# Mutating a minibinder against a Streptomyces glycoside hydrolase family 20 protein

Our target was a Streptomyces protein containing a glycoside hydrolase family 20 zincin-like fold domain, and the sequence here may cover just one domain. The site comprised a strand available for backbone pairing, nearby loops and an adjoining helical surface.

Target sequence: MPAPTDWTPGPGHYRHTRATRLVADGPEERRVAGTLADDLRAAGHGTVPAVRGGARTGDIVIDVRPDRASLNTEGYELRSGARLSVTAATDTGTFCGTRTVLQLLGRP

Starting minibinder, 92 residues: QLLRIVPREEDGIIYVTIYEYDDDEEDPNEATALMIARAEGRFDPATRRLTIDMEIRRGGRVMRRTITVPLSDEPDSPRLVAAIAALQVAMQ

This is the structural model for those sequences.
């Protein structure tokens, strides 16, 4: 019996599918997306391609914003809705966020 | 929903704070933040384990948990990554 709770964690309305992509525009984001793609495959989620450009429903977005003053080196933000976004001031911060994404998605 | 997770390390102590924001603004105002978790971790070099004391706010109650995670499994910043992963697991 799963734990009965009223709280739905960050990706409560986010749903990834076999059409899900990793959206990563810059070189730092693409390196993190590559590592996440490998980890998603290892966790049994299949091939999740990394692409550039606009995000759409179901995508996971990796976004490095160096001028985000509210975040330290390892800090990150998770935004969930039609898509799931990992935003940080550094690639290290986005990497830390992808660890949380793996925990939230689990195994299929 | 928007969560902001701020890990830091000072004087060998690992701190993690998690904020929840209700709006969709790209860089939300700290005045609208609700702190939903805070943790403090101490590393034991003899056992290579990180002990994390967490305070989690759920349903108007403050819950406290203590967990211990190994840090010998990862080569890069393993205590910070492990603390973050452990905190996220504890919040589930």
């Amino acid at each position: 019996m799963p734990a009965p709770t009223d709280w739905t964690p960050g990706p409560g309305h986010y749903r990834h599918t076999r059409a899900t992509r990793l959206v990563a525009d810059g070189p730092e984001e693409r390196r993190v997306a590559g590592t996440l793609a490998d980890d998603l495959r290892a966790a049994g989620h299949g091939t999740v391609p990394a692409v550039r450009g606009g995000a759409r429903t179901g995508d996971i977005v990796i976004d490095v914003r160096p001028d985000r003053a509210s975040l330290n080196t390892e800090g990150y933000e998770l935004r969930s809705g039609a898509r799931l976004s990992v935003t940080a001031a550094t690639d290290t911060g986005t990497f830390c966020g992808t660890r949380t994404v793996l925990q939230l998605l689990g195994r299929p | 929903q928007l969560l902001r997770i701020v890990p830091r390390e000072e004087d060998g102590i690992i701190y993690v704070t998690i904020y929840e924001y209700d709006d969709d603004e790209e860089d939300p105002n700290e005045a609208t933040a609700l702190m939903i978790a805070r943790a403090e971790g101490r590393f034991d070099p003899a056992t290579r384990r990180l002990t994390i004391d967490m305070e989690i706010r759920r349903g108007g109650r403050v819950m406290r948990r203590t967990i211990t995670v190994p840090l010998s499994d990862e080569p890069d910043s393993p205590r910070l990554v492990a603390a973050i992963a452990a905190l996220q697991v504890a919040m589930q």

Every structure was a computed model of the two proteins together, so all binding outcomes were predicted rather than measured.

At the start, the binder's first strand lay alongside the target's, with Gln1, Leu3 and Ile5 making backbone hydrogen bonds to target Ser80, Leu78 and Tyr76. Each mutant was made from the best binder so far, the incumbent, and compared with it.

## Ser77→Thr and Gln88→Glu

The first mutant combined Ser77→Thr and Gln88→Glu, and predicted affinity increased. Loop position 77 had no lasting target contact either way, while helix position 88 lost a glancing touch with target Thr100. The binder resettled, bringing its Leu87 against target Leu104. Neither mutation could be credited alone, and both were carried forward.

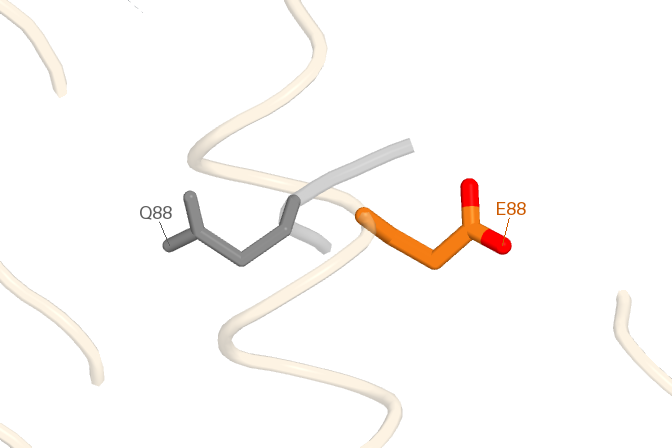
Gln88→Glu, with the old binder overlaid on the new pose, the old side chain gray and the new orange; target residues, blue in close-ups, were too distant to draw. These views use one predicted model apiece and draw its polar contacts as dashes; the text counts only contacts that most of the models share.

## Asp23→Pro

Asp23→Pro, in a binder loop, brought a predicted loss. Aspartate had formed a salt bridge with target Arg79, whereas proline, in a shifted pose, offered only a backbone hydrogen bond. Losing the charge pair probably mattered, and the incumbent stayed.

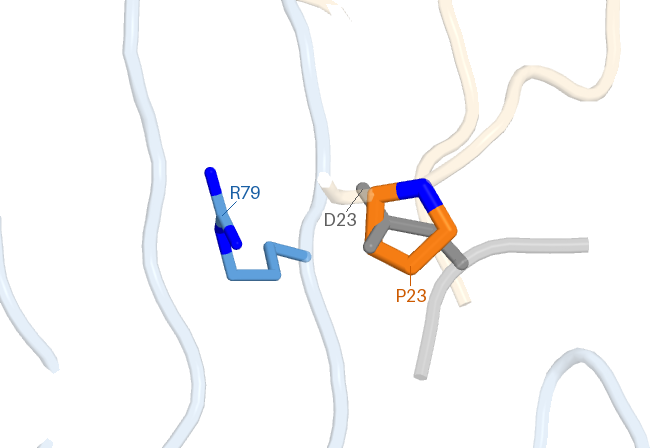
Asp23→Pro beside target Arg79.

## Asp23→Glu and Pro78→Ser

Together, Asp23→Glu and Pro78→Ser were predicted to diminish binding. Glutamate kept the charge, yet the salt bridge to target Arg79 again gave way to a backbone hydrogen bond. Helix position 78 held no steady contact, and the repositioned binder's Leu87 left target Leu104. Either mutation could have been responsible, and neither was kept.

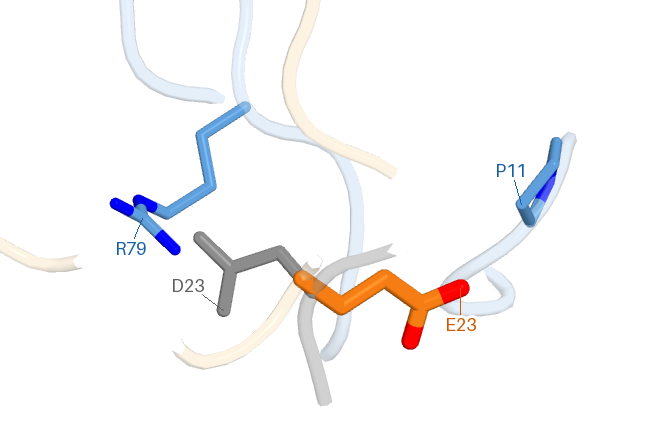
Asp23→Glu with target Pro11 and Arg79.

## Arg79→Asn

Predicted affinity decreased with Arg79→Asn in the binder's helix. The long arginine had rested against target Phe95, Cys96 and Arg99, which asparagine was presumably too short to reach. As the binder moved, its Val81 met target Arg99 and Gln103, but its Leu87 lost target Leu104. The mutant was discarded.

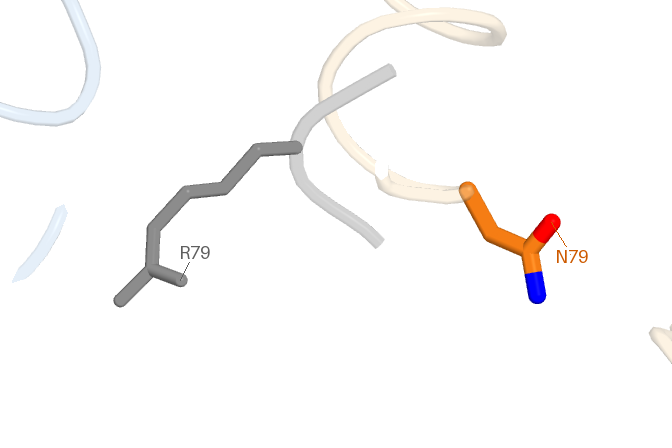
Arg79→Asn, with the old binder overlaid on the new pose and no target residue near enough to draw.

## Ala90→Pro

Ala90→Pro was predicted to destabilize the complex. Alanine had grazed target Pro9, and proline made no lasting contact. The binder gained contacts with target Ser70, Gly75 and Phe95 as it moved, but its Leu87 parted from Leu104. Proline lacks a backbone amide hydrogen and may have disturbed the helix end. The incumbent remained.

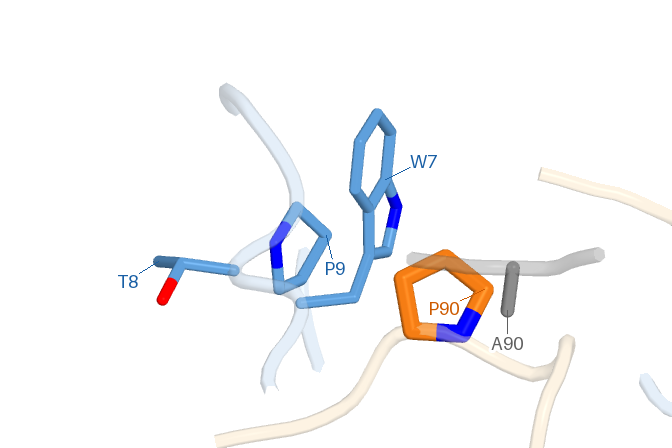
Ala90→Pro near target Trp7, Thr8 and Pro9.

## Ala90→Tyr

At the same position, Ala90→Tyr produced a predicted gain and became the incumbent. Tyrosine found no steady partner itself. However, in the altered pose, binder Met91 settled against target Trp7, Pro9 and Leu104, while binder Leu87 left Leu104. The benefit was plausibly indirect, through methionine covering this hydrophobic patch.

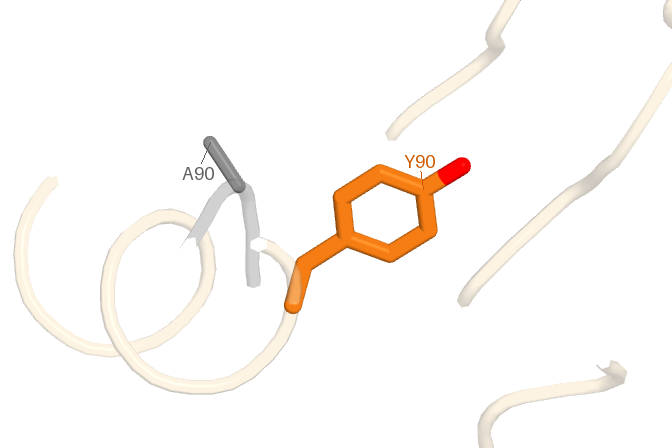
Ala90→Tyr, with the old binder overlaid on the new pose and no target residue within drawing range.

## Arg4→Tyr

The predicted effect of Arg4→Tyr, in the pairing strand, was strongly negative. Tyrosine still lay against target Leu71 and Glu77, but lost arginine's salt bridge to Glu77 and hydrogen bond to target Ser70. Those interactions apparently outweighed any repulsion from nearby target Arg68, and arginine stayed.

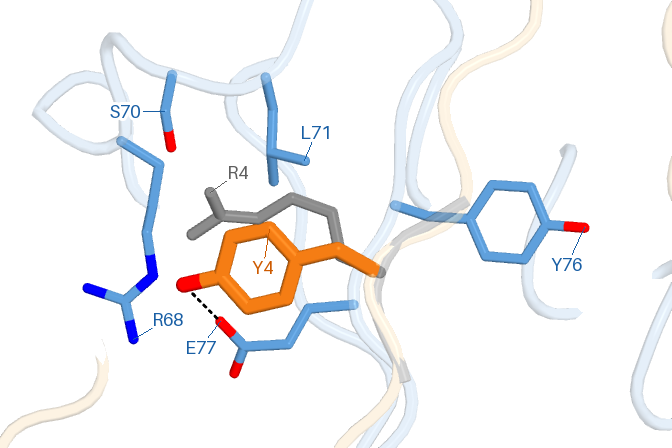
Arg4→Tyr among target Arg68, Ser70, Leu71, Tyr76 and Glu77.

## Gln1→Glu and Leu3→Val

With Gln1→Glu and Leu3→Val, predicted affinity decreased. Both strand positions kept their backbone hydrogen bonds, but position 1 no longer nestled against target Pro9 and Gly10, and the shorter valine lost Pro9 too. This suggested that packing mattered beyond strand pairing, although the two effects were not separated. Both were dropped.

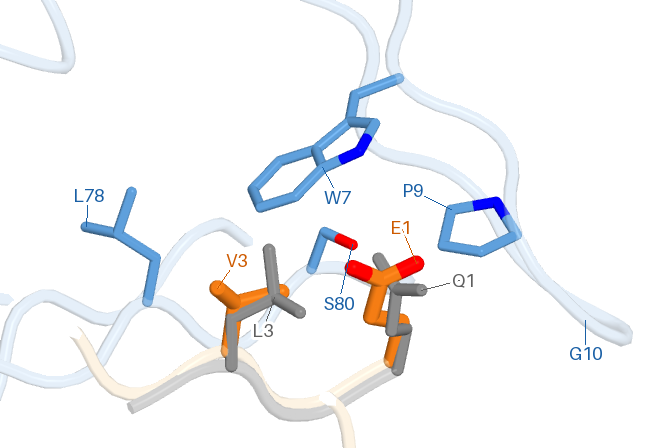
Gln1→Glu and Leu3→Val with target Trp7, Pro9, Gly10, Leu78 and Ser80.

## Ile5→Arg and Met91→Trp

Ile5→Arg with Met91→Trp gave a large predicted loss and was rejected. Strand residue Ile5 had contacted target Tyr76 and Leu78, and helix residue Met91 the patch around target Trp7. Added charge or bulk might have disrupted those hydrophobic contacts, but the mutant could not be placed reliably, leaving the explanation uncertain.

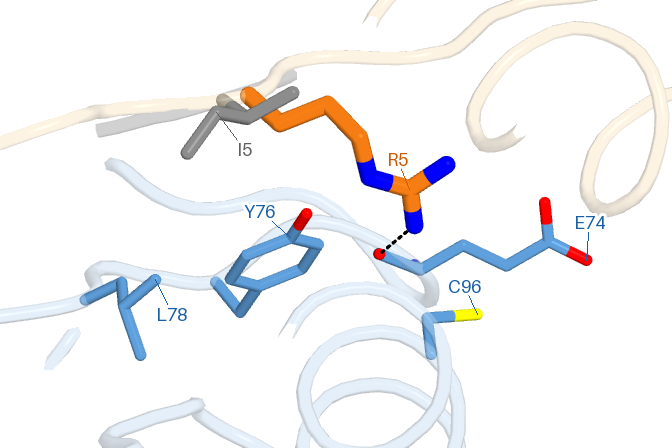
Ile5→Arg with target Glu74, Tyr76, Leu78 and Cys96.

## Arg8→Trp and Arg79→Tyr

The pair Arg8→Trp and Arg79→Tyr was predicted to diminish binding sharply. Strand position 8 only brushed target Asn72 with either side chain. Binder Arg79 by now formed a salt bridge with target Glu74; tyrosine touched Glu74 and target Cys96 but could not pair charges. That was a plausible cause, though not isolated, and both arginines stayed.

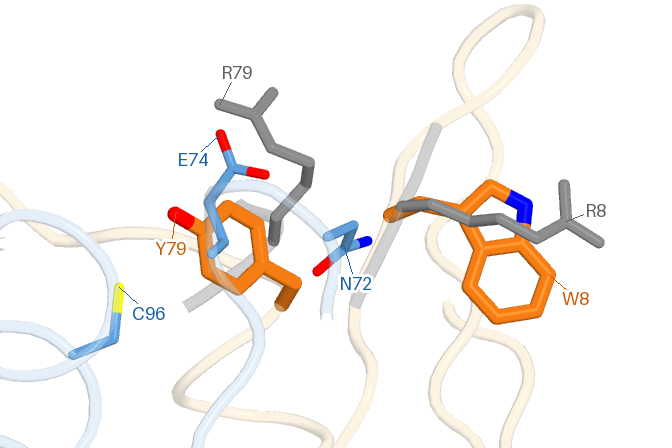
Arg79→Tyr and Arg8→Trp with target Asn72, Glu74 and Cys96.

## Ile5→Ala

Ile5→Ala decreased predicted affinity greatly. Alanine preserved the backbone bond and packing with target Tyr76 but no longer reached Leu78. The binder also moved, its Arg79 replacing its Leu80 against target Cys96 and Arg99. Isoleucine's hydrophobic bulk seemed to anchor the strand, and it was retained.

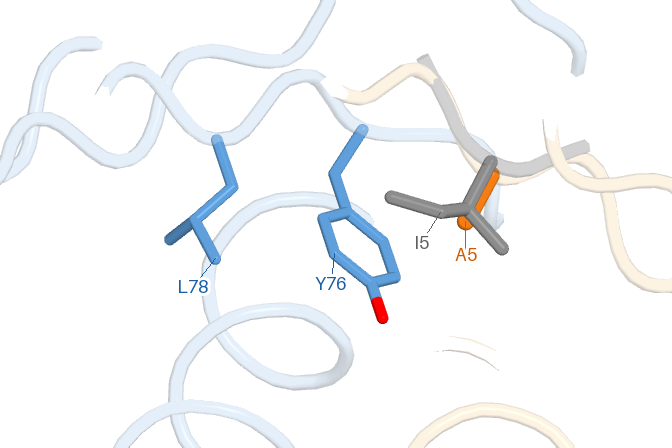
Ile5→Ala beside target Tyr76 and Leu78.

## Leu3→Ala and Leu80→Ile

A predicted loss followed Leu3→Ala and Leu80→Ile. Position 3 kept its backbone pairing but traded target Pro9 for Trp7, and binder Met91 also lost Pro9. In the helix, isoleucine retained target Cys96 and Arg99 and added Phe95. Uncovering Pro9 may have outweighed that addition, though either mutation could have contributed. The incumbent stood.

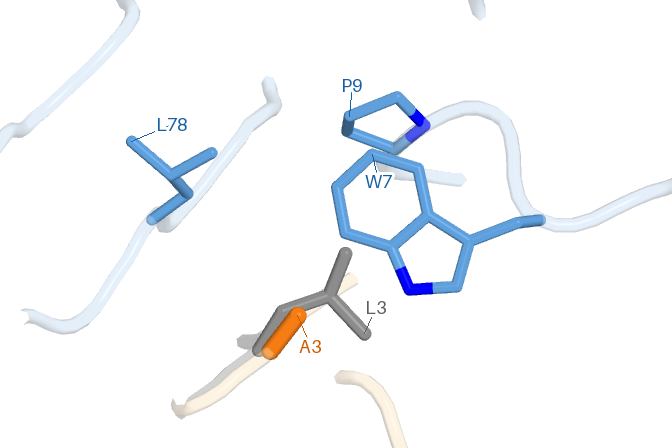
Leu3→Ala with target Trp7, Pro9 and Leu78.

## Ala86→Val

Ala86→Val was predicted to stabilize the complex and was carried forward. Neither residue at this helix position engaged the target consistently. Elsewhere, binder Arg4 settled against target Ser70, and backbone bonds to target Arg79 came from binder Glu25 and Glu26 instead of Asp23. The contacts did not directly explain valine's advantage.

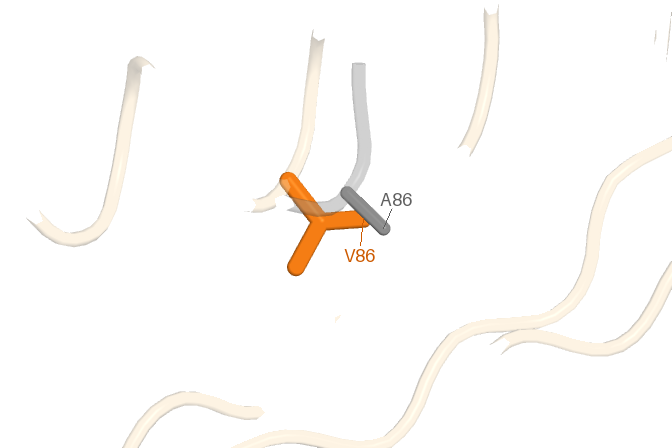
Ala86→Val, with no target residue close enough to draw.

## Leu2→Ile and Arg8→Ile

For Leu2→Ile with Arg8→Ile, the predicted effect was strongly negative. Position 2 kept target Arg79 and added Glu77, while position 8 still skimmed target Asn72. However, binder Gln1 lost its backbone pairing with target Ser80, and binder Asp27 its salt bridge with target Arg65. The strand's end and nearby loop may have loosened. Neither mutation was tested alone or kept.

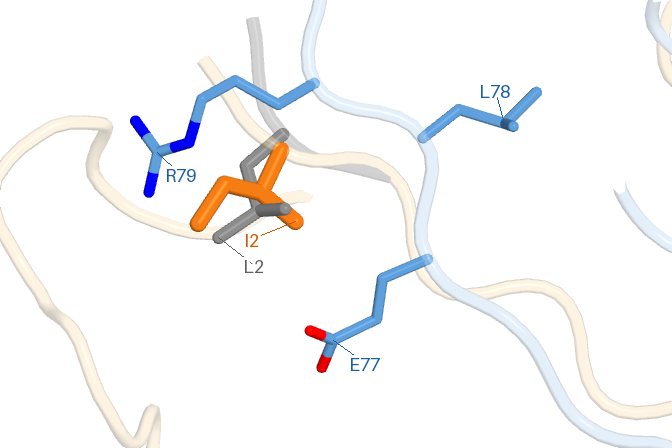
Leu2→Ile beside target Glu77, Leu78 and Arg79.

## Leu87→Tyr

Leu87→Tyr, in the helix, was predicted to diminish binding. Leucine had lightly touched target Tyr76, Leu78 and Thr100, and tyrosine pressed more fully against the latter two. Meanwhile, binder Asp76 lost its salt bridge to target Arg99, perhaps the price of accommodating the ring. Leucine stayed.

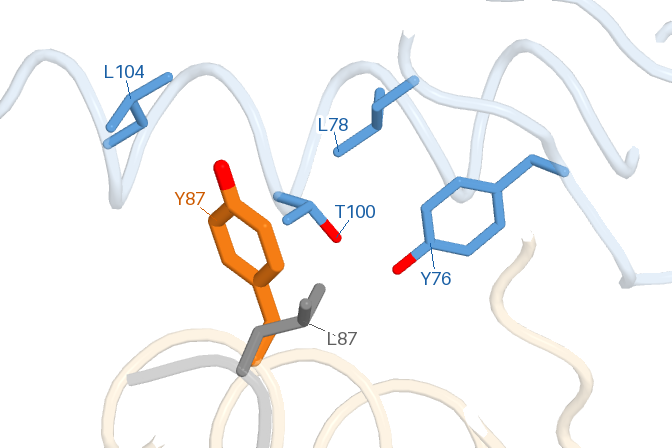
Leu87→Tyr among target Tyr76, Leu78, Thr100 and Leu104.

## Pro7→Tyr

With Pro7→Tyr, predicted affinity decreased steeply. Both residues made a backbone hydrogen bond to target Asn72 and lay against Glu74, so local contacts did not explain it. Elsewhere, the losses included binder Ile5's contact with target Leu78, suggesting that proline's rigidity helped position the strand. The incumbent held.

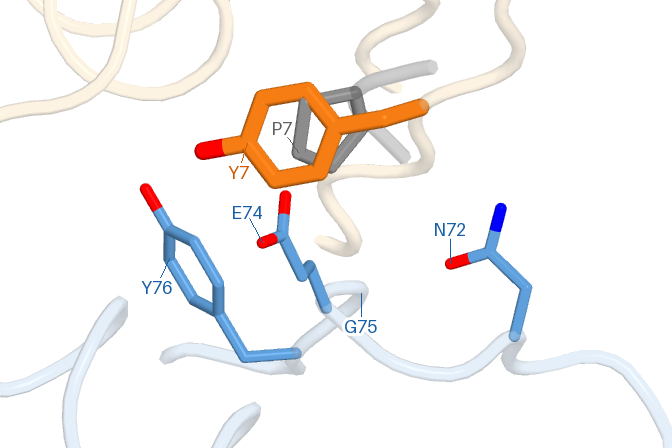
Pro7→Tyr with target Asn72, Glu74, Gly75 and Tyr76.

## Ser77→Thr, Ala86→Val, Gln88→Glu and Ala90→Tyr together

The best design was the incumbent established by Ala86→Val. It carried these four mutations, with a confidently modeled interface and a large predicted gain over the start.

Final sequence: QLLRIVPREEDGIIYVTIYEYDDDEEDPNEATALMIARAEGRFDPATRRLTIDMEIRRGGRVMRRTITVPLSDEPDTPRLVAAIAVLEVYMQ

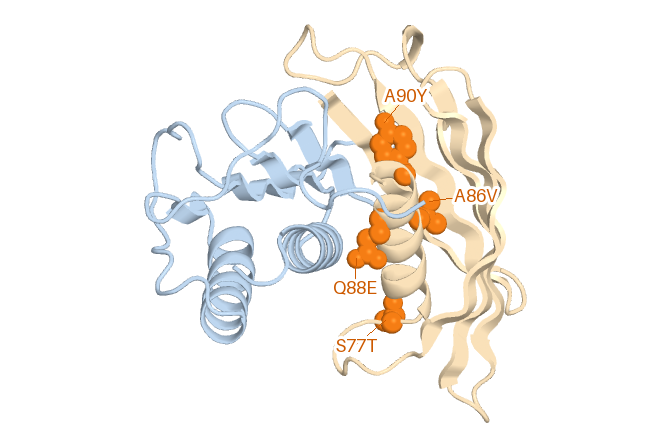
The final complex, with the target pale blue, the binder pale orange and side chains that differed from the start as orange spheres.

So what did this target want? The predictions favored a binder strand paired through positions 1, 3 and 5, with arginine at 4 for target Glu77 and Ser70, a substantial hydrophobic side chain at 5 for target Tyr76 and Leu78, and proline at 7. Gln1, Leu2 and Leu3 were favored too, though only double mutants tested them.

Around that strand, the favored model paired binder Asp27 with target Arg65 and Arg68, binder Asp76 with target Arg99, and binder Arg79 with target Glu74. The binder's hydrophobic Leu80 and Ile84 covered the helical surface, and its Met91 met target Trp7 and Leu104.

The predictions disfavored shrinking the strand's hydrophobic side chains, replacing salt bridges with aromatic packing, and putting proline at 23 or 90. Predicted gains came from positions in or beside the binder's helix that made little direct contact, leaving the main interface side chains in place.